# Reshaping a minibinder against S-ribosylhomocysteine lyase

Our target is S-ribosylhomocysteine lyase from Leuconostoc citreum: MSETVVESFTLDHTKVKAPYVRVIETQSGPNGGTITNYDLRLTQPNETAIETGGLHTLEHLFAGLVRDEIDGIIDMSPFGCRTGFHVISWVNYDSETLAKVFKKVLEKIASDDITEVPAAEIESCGNYKDHSLHSAKEWAKLILAQGISSDAFERHVV

We start from this 75-residue minibinder: GPSEEELEALHDKYRKKREKDLAANPRLKWKFELALAEAKKIAEKAKMVQDEDFLHFMFLHIKANVEEAEAAAAN

In silico complex, binder last:
């Protein structure tokens, strides 16, 4: 059996050092294409979770900003534990490439250039009032200060 | 393998269920529309076929993520 599948179910969250990007697995899809799943871990599991307003705002900001930087992003959705995001891509980027992309995206979020939350309307959002741009910017600054690693277990800050 | 008629019926089933799910969930709809736009850019660049099997595969992955996020928020 594939060792990748076992690791996906048995990741020891006490051994990771957030923030990081980790490749979870690559799967075959229709027409010979593949998808790659990544773990974008923003806060240390079992220590810090992102509150729902900031998390929801990060989700909306990531959606556009990541796609502006790189091709092939299918989805970015928060983990249930609120410590990071699932990332799915048609293109099999290595973790270092994505870590550099997320560093750049977080720099944009922290900057004064971002003044609004995209798609925060009743039509596009199940809880359109649950946003905090201020919180999202403060998380971006904190994550940048810690540095994003291209590895989950050894700090290789990009 | 399945006949053309069986494949058409299956693809119609995929499409109908997807449209119902999208109509019921604005977050899912928003994410799927972004993914579709991205898939179109890649198909043009890579000259890939974007058929109903591809759309269904993509939709199911996005839906699973949205369901995880929403289940956590409900607790």
């Amino acid at each position: 059996m594939s060792e990748t599948v076992v690791e996906s179910f048995t990741l020891d969250h006490t051994k990771v050092k957030a923030p990081y990007v980790r490749v979870i697995e690559t799967q075959s899809g229709p027409n010979g294409g593949t998808i790659t799943n990544y773990d974008l871990r923003l806060t240390q599991p079992n220590e810090t979770a992102i509150e729902t307003g900031g998390l929801h705002t990060l989700e909306h900001l990531f959606a556009g900003l990541v796609r502006d930087e790189i091709d092939g992003i299918i989805d970015m959705s928060p983990f249930g534990c609120r410590t990071g995001f699932h990332v799915i891509s048609w293109v099999n980027y290595d973790s270092e490439t994505l870590a550099k992309v997320f560093k750049k995206v977080l720099e944009k979020i922290a900057s004064d250039d971002i003044t609004e939350v995209p798609a925060a309307e009743i039509e596009s959002c199940g809880n359109y009032k649950d946003h905090s741009l201020h919180s999202a910017k403060e998380w971006a600054k904190l994550i940048l200060a810690q540095g994003i690693s291209s590895d989950a277990f050894e700090r290789h800050v990009v | 393998g399945p006949s053309e008629e069986e494949l058409e019926a299956l693809h119609d089933k995929y499409r109908k269920k997807r449209e119902k799910d999208l109509a019921a969930n604005p977050r899912l709809k928003w994410k799927f529309e972004l993914a579709l736009a991205e898939a179109k850019k890649i198909a043009e660049k890579a000259k890939m076929v974007q058929d109903e099997d591809f759309l269904h595969f993509m939709f199911l992955h996005i839906k699973a993520n949205v369901e995880e996020a929403e289940a956590a928020a409900a607790n």

Let's walk around the site. The binder's second helix meets target residues E59, H60, A63 and R67, and its K31 forms salt bridges with target E59 and D75. Its fourth helix lies across the target's strands and loops, from hydrophobic I35, I74 and W90 to polar D75, S77 and H86. Every structure and binding effect we discuss comes from computation, not measurement.

## Trial 1: W30V, L34Y and V49Q

We begin with W30V, L34Y and V49Q, which together are predicted to be deleterious. Binder W30 rests against target H60, A63 and A119, and valine keeps none of that. Y34 adds contact with target A63, while Q49 loses a backbone hydrogen bond to target N31. The missing ring is a plausible cause, though we cannot separate the replacements.

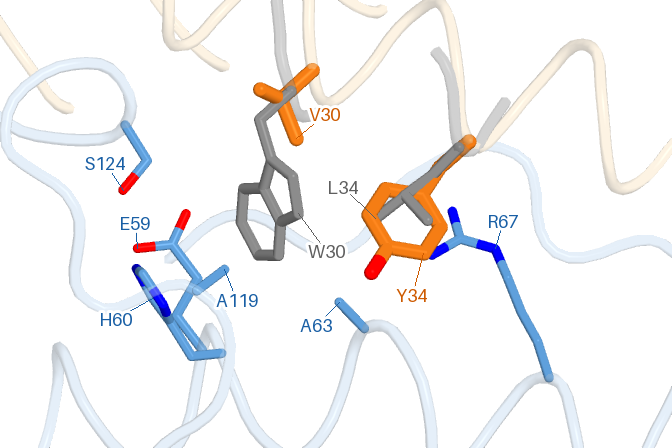
W30V and L34Y, with old side chains in gray and new in orange, appear beside target E59, H60, A63, R67, A119 and S124 in blue. In every panel, a dashed line is a polar contact in that particular model; only those that persist from model to model count as bonds in the text.

## Trial 2: A35M, I62L and N65S

Combining A35M, I62L and N65S is expected to reduce affinity. Binder M35 reaches target W90, but L62 lets go of target I74. S65 still hydrogen-bonds to target D75 while losing touch with S77 and H86, so keeping that bond is not enough to protect this design.

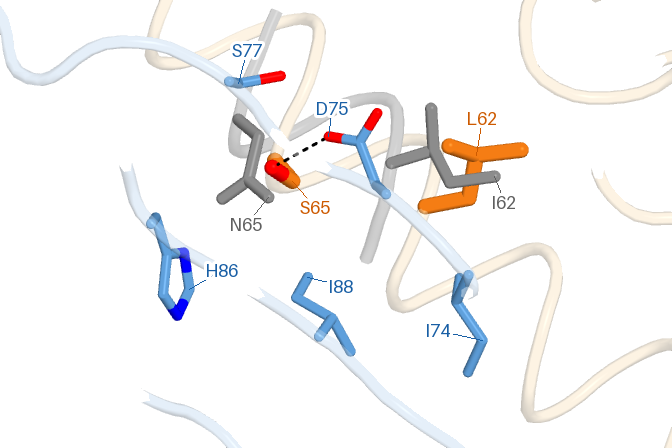
N65S and I62L are shown with target I74, D75, S77, H86 and I88.

## Trial 3: Y14W, A39S and F57W

Now take Y14W, A39S and F57W, a set predicted to be slightly beneficial. Binder F57 touches target G29, P30, I35 and W90. Tryptophan gives up W90 but spreads onto target Q27, S28, G33 and T34, plausibly because glycines leave backbone exposed for a broad, flat ring. Binder S39 settles against target W90, while W14 makes no lasting contact. We carry all three forward.

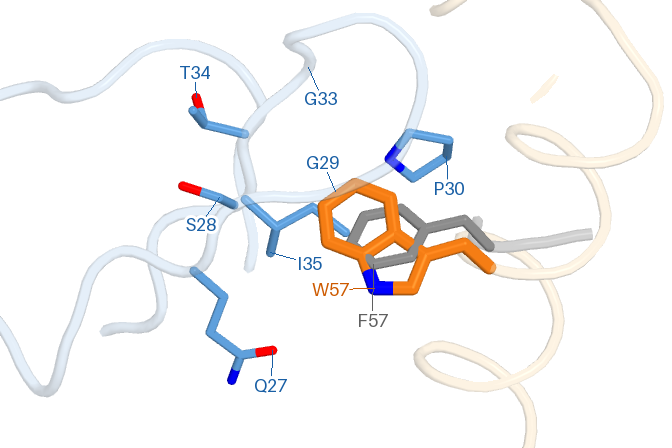
Here is F57W among target Q27, S28, G29, P30, G33, T34 and I35.

## Trial 4: R27K, W30Y and N65Q

R27K, W30Y and N65Q are expected to reduce affinity sharply against the best design so far. The binder shifts, and position 27 loses its salt bridge to target E59. Y30 leaves the target's H60 patch, and Q65 trades the hydrogen bond to target D75 for a faint brush with N37 and I88. Even conservative replacements can, together, move an interface.

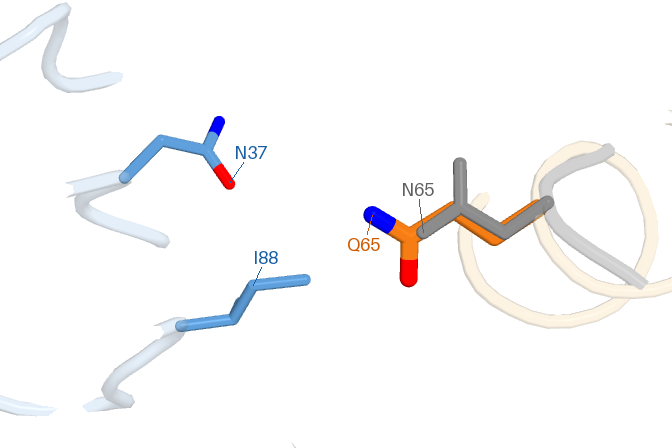
N65Q appears with target N37 and I88, with the old binder laid onto the new pose.

## Trial 5: S39L, D51S and W57F

With S39L, D51S and W57F, the effect is predicted to be deleterious. Binder L39 loses target W90, whereas S51 preserves the hydrogen bond to target N31. The smaller ring at 57 no longer covers target Q27, S28, G33 or T34, which fits the idea that breadth matters there.

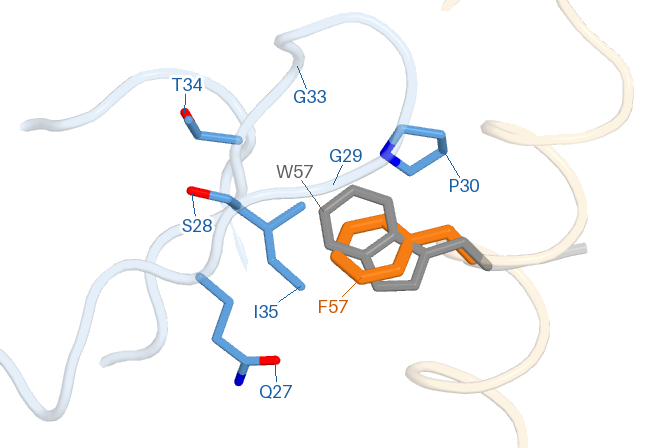
W57F is drawn against target Q27 through P30 and G33 through I35.

## Trial 6: D51A, W57F and A74Q

Next come D51A, W57F and A74Q, which are expected to reduce affinity. Binder A51 touches target N31 without the hydrogen bond, and position 74 stays off the interface. F57 shrinks to the same footprint as in the previous trial, making it the common suspect, though neither trial isolates it.

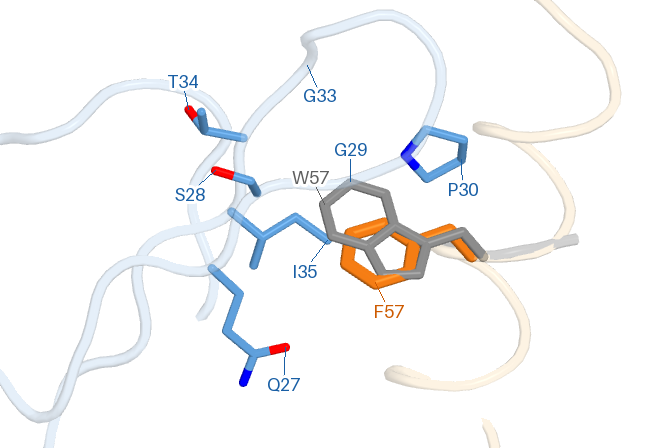
This view shows W57F with target Q27, S28, G29, P30, G33, T34 and I35.

## Trial 7: E68A

On its own, E68A is predicted to be deleterious. The binder's glutamate lies against target F79, G80 and H86, hydrogen-bonding to H86 and the G80 backbone. Alanine only grazes the site. Here we can assign the cost to one replacement, and infer that reach and hydrogen bonding are what it takes away.

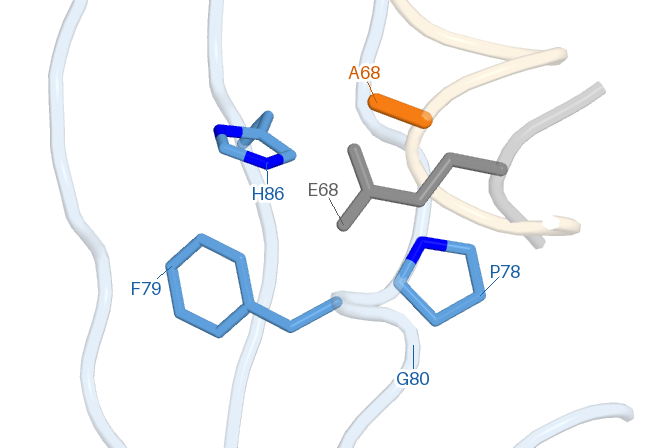
E68A sits beside target P78, F79, G80 and H86.

## Trial 8: K31Q, M48I and W57S

Together, K31Q, M48I and W57S are predicted to be strongly deleterious. The binder can no longer be placed reliably, so we have no new contacts to read. Glutamine lacks the charge that pairs K31 with target E59 and D75, and serine lacks the ring of W57. Either loss could matter; binder M48 has no stable contact to lose.

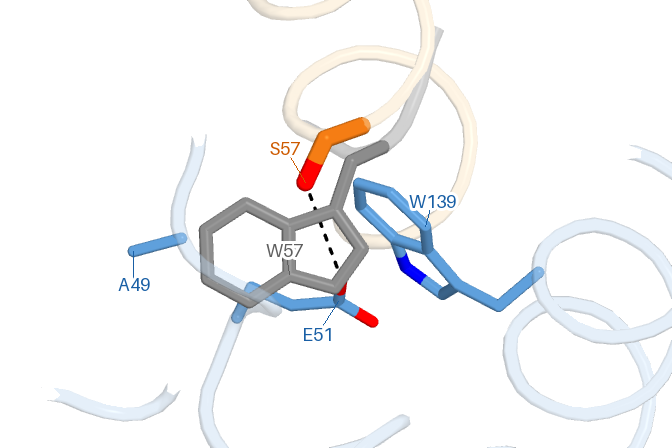
With the old binder superimposed on the new pose, W57S appears near target A49, E51 and W139.

## Trial 9: R27K, F54V and V66Y

What about R27K, F54V and V66Y? They are predicted to be roughly neutral, and we leave them behind. Binder K27 keeps the salt bridge to target E59, so lysine can serve here. V54 holds on to target W90 while exchanging P30 for N31, and binder Y66 finds no steady partner.

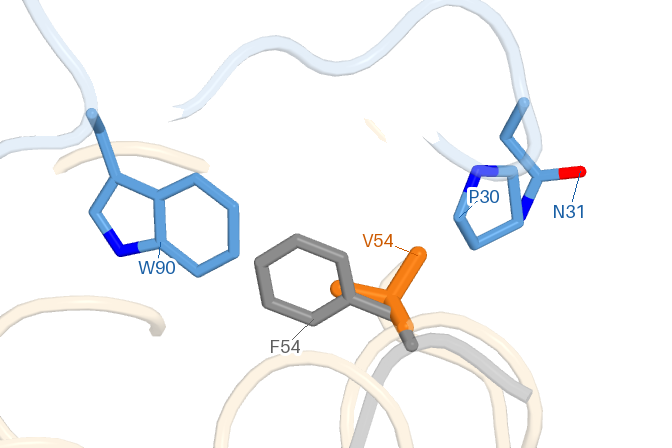
F54V is shown with target P30, N31 and W90.

## Trial 10: A35H, I42Y and N65H

A35H, I42Y and N65H are expected to reduce affinity greatly. Binder H35 adds contact with target W90, but Y42 leaves target G72 and W90 for a hydrogen bond to D71. Binder H65 loses target D75 and S77 and lies against H86 and I88. All three side chains grow, so added bulk may disturb the fit.

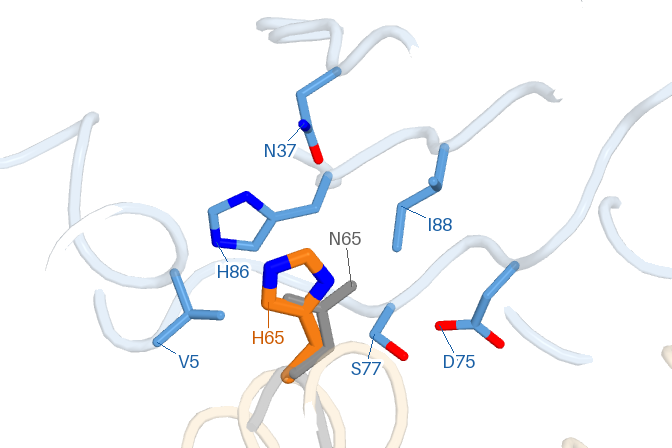
Target V5, N37, D75, S77, H86 and I88 surround N65H.

## Trial 11: K31T, F54S and V66N

The combination of K31T, F54S and V66N is predicted to be severely deleterious. No trustworthy pose emerges. Threonine cannot form the salt bridges of binder K31, and serine removes hydrophobic surface facing target P30 and W90. Both designs lacking K31 lose a reliable pose, which is suggestive, although each carries other replacements.

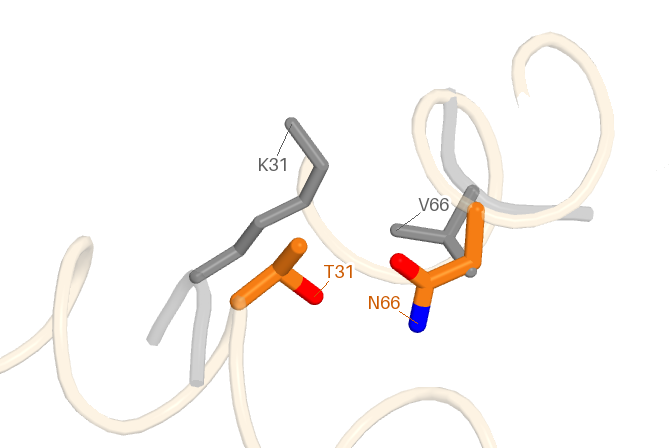
K31T and V66N are shown with the old binder overlaid on the new pose and no target residue close enough to draw.

## Trial 12: A43P

The single replacement A43P is expected to enhance affinity. Neither residue makes steady contact with the target, so contacts do not explain this. Position 43 begins the binder's third helix, where proline is often well tolerated and might stiffen the turn. P43 joins the best design so far.

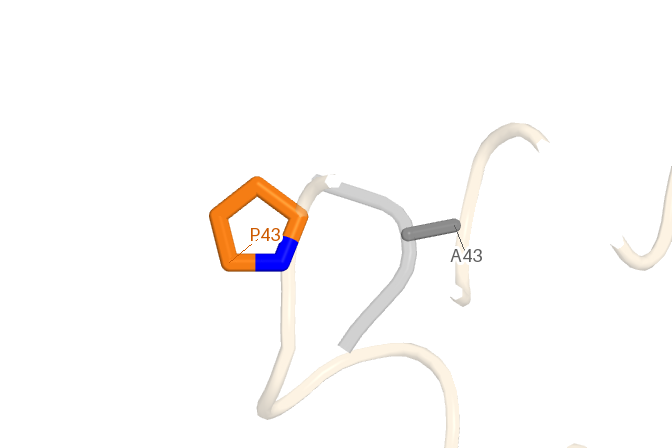
A43P appears with no target residue near enough to draw.

## Trial 13: W57Q

By itself, W57Q is predicted to be strongly deleterious. Of the target surface running from Q27 to P30 and G33 to I35, glutamine retains only I35. Now position 57 is isolated, and the result supports our inference that this surface favors a large aromatic face.

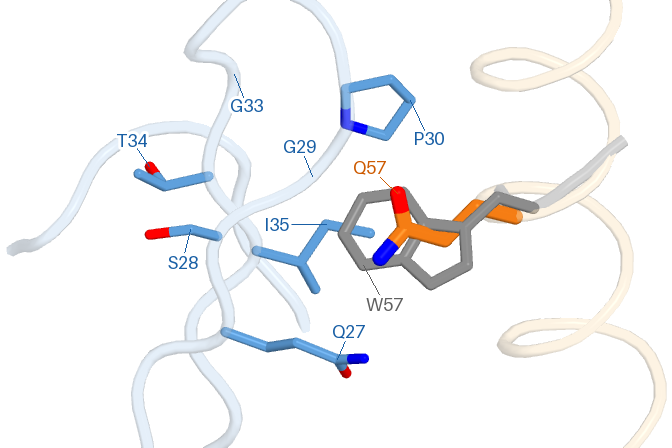
W57Q faces target Q27 through P30 and G33 through I35.

## Trial 14: D51N, D53W and A72L

D51N, D53W and A72L are expected to leave affinity about unchanged. Binder N51 loses the hydrogen bond to target N31, W53 extends from target P30 onto M1 and G29, and L72 keeps target G80 but loses R82. Gains and losses may cancel, or these edge positions may matter little. None is kept.

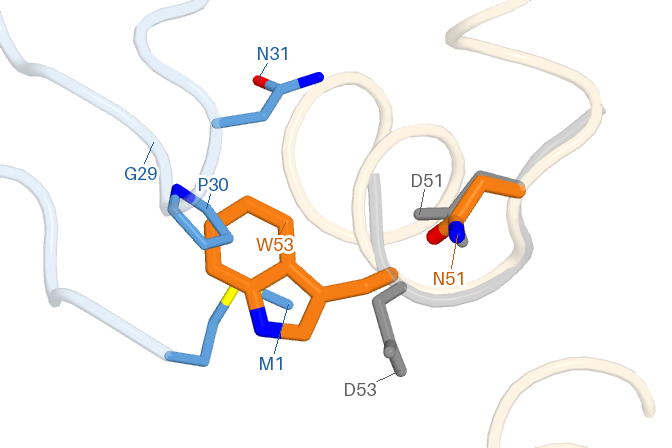
D53W and D51N are drawn with target M1, G29, P30 and N31.

## Trial 15: D12E, K17E and K40E

Consider D12E, K17E and K40E, which are predicted to be slightly beneficial. These positions, in the binder's first and second helices, have no lasting target contact before or after. The binder becomes more negative, which might alter long-range electrostatics or helix stability, but the contacts offer no explanation. All three go forward.

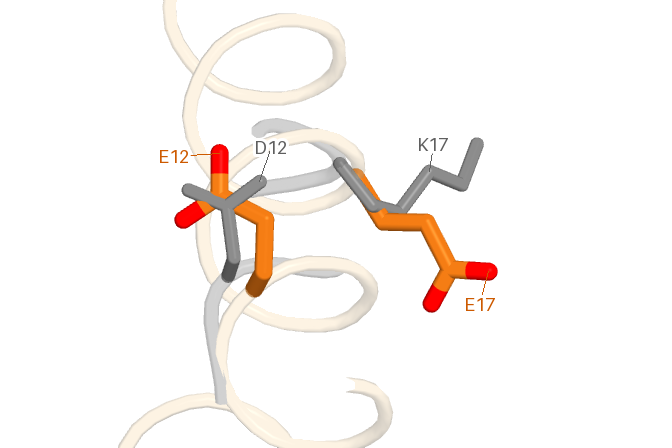
D12E and K17E are shown, with no target residue within drawing range.

## Trial 16: K41N, M58W and E68W

Introducing K41N, M58W and E68W is expected to reduce affinity substantially. Binder N41 loses the hydrogen bond to the target's R67 backbone, while W58 adds target I35. W68 reaches target T4 and V5 but gives up the hydrogen bonds to G80 and H86. That echoes E68A, although the other replacements may share the cost.

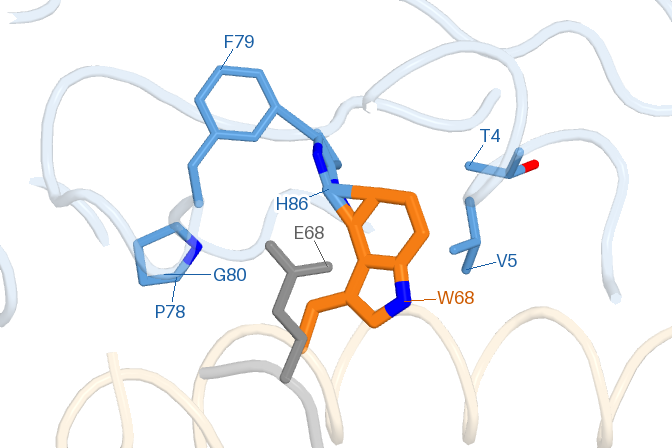
E68W lies among target T4, V5, P78, F79, G80 and H86.

## Trial 17: N25S

N25S is predicted to be essentially neutral. This binder loop position makes no stable target contact with either side chain. Its neighbor P26 gains contact with target E123, S124 and C125, a reminder that extra contacts need not improve a prediction. We keep N25.

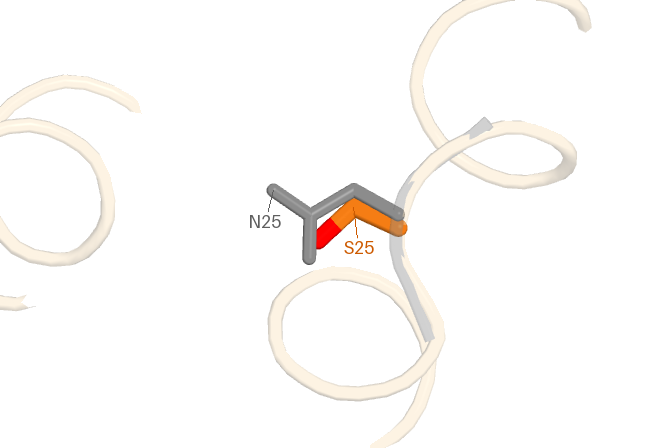
N25S is pictured without target residues, as none is close enough.

## Trial 18: I42K, N65K and A72Q

For I42K, N65K and A72Q, the net effect is predicted to be about neutral. Binder K42 turns contact with target D71 into a salt bridge. K65 keeps target H86 but loses D75 and S77, and Q72 leaves target G80. The hydrogen bond from binder N65 thus seems dispensable here, perhaps offset by the new salt bridge. The best design so far stands.

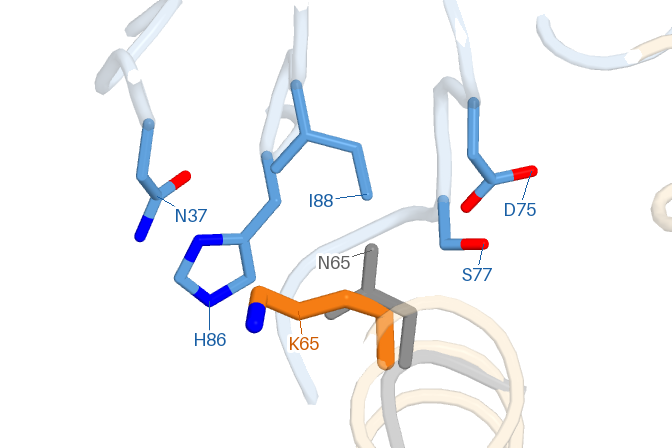
N65K is shown beside target N37, D75, S77, H86 and I88.

## The resulting design

The overall best comes from trial 15 and carries D12E, Y14W, K17E, A39S, K40E, A43P and F57W. Its interface is confidently modelled, and these replacements together are expected to enhance affinity greatly over the start.

Its sequence is: GPSEEELEALHEKWRKEREKDLAANPRLKWKFELALAESEKIPEKAKMVQDEDFLHWMFLHIKANVEEAEAAAAN

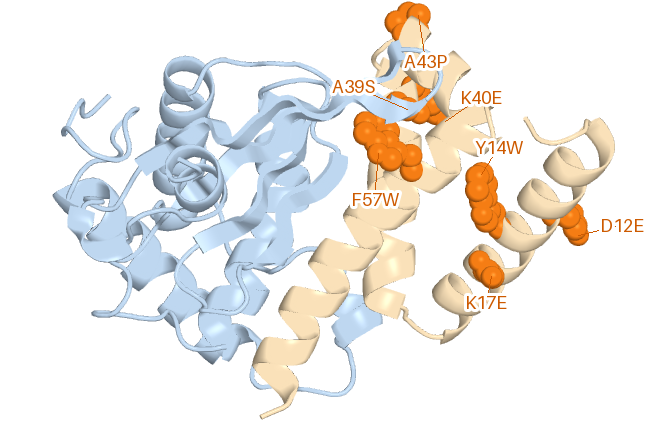
The whole final complex shows the target in pale blue and the binder in pale orange, with side chains that differ from the start as orange spheres.

## What this target wants from a binder

The predictions most clearly favor a broad aromatic ring, tryptophan, at binder position 57, against the target's glycine-rich stretch from Q27 to I35. They also favor glutamate at 68, hydrogen-bonding to target G80 and H86. Single replacements support both.

With less certainty, they favor lysine at binder 31 between target E59 and D75, tryptophan at 30 against target H60 and A63, and a positive charge at 27 near target E59. Hydrophobic side chains at binder 54, 58 and 62 cover the target's I74 and W90 patch, and asparagine is a sound choice at 65 without being indispensable. Away from the interface, proline at 43 is favored, as, slightly, is the set of glutamates at 12, 17 and 40.

The predictions argue against shrinking binder residue 57, removing the hydrogen bonds at 68, or combinations that take away the charge at 31 or the tryptophan at 30. They give no general reward for bulk: a large ring appears to help only where the target offers a surface that suits it.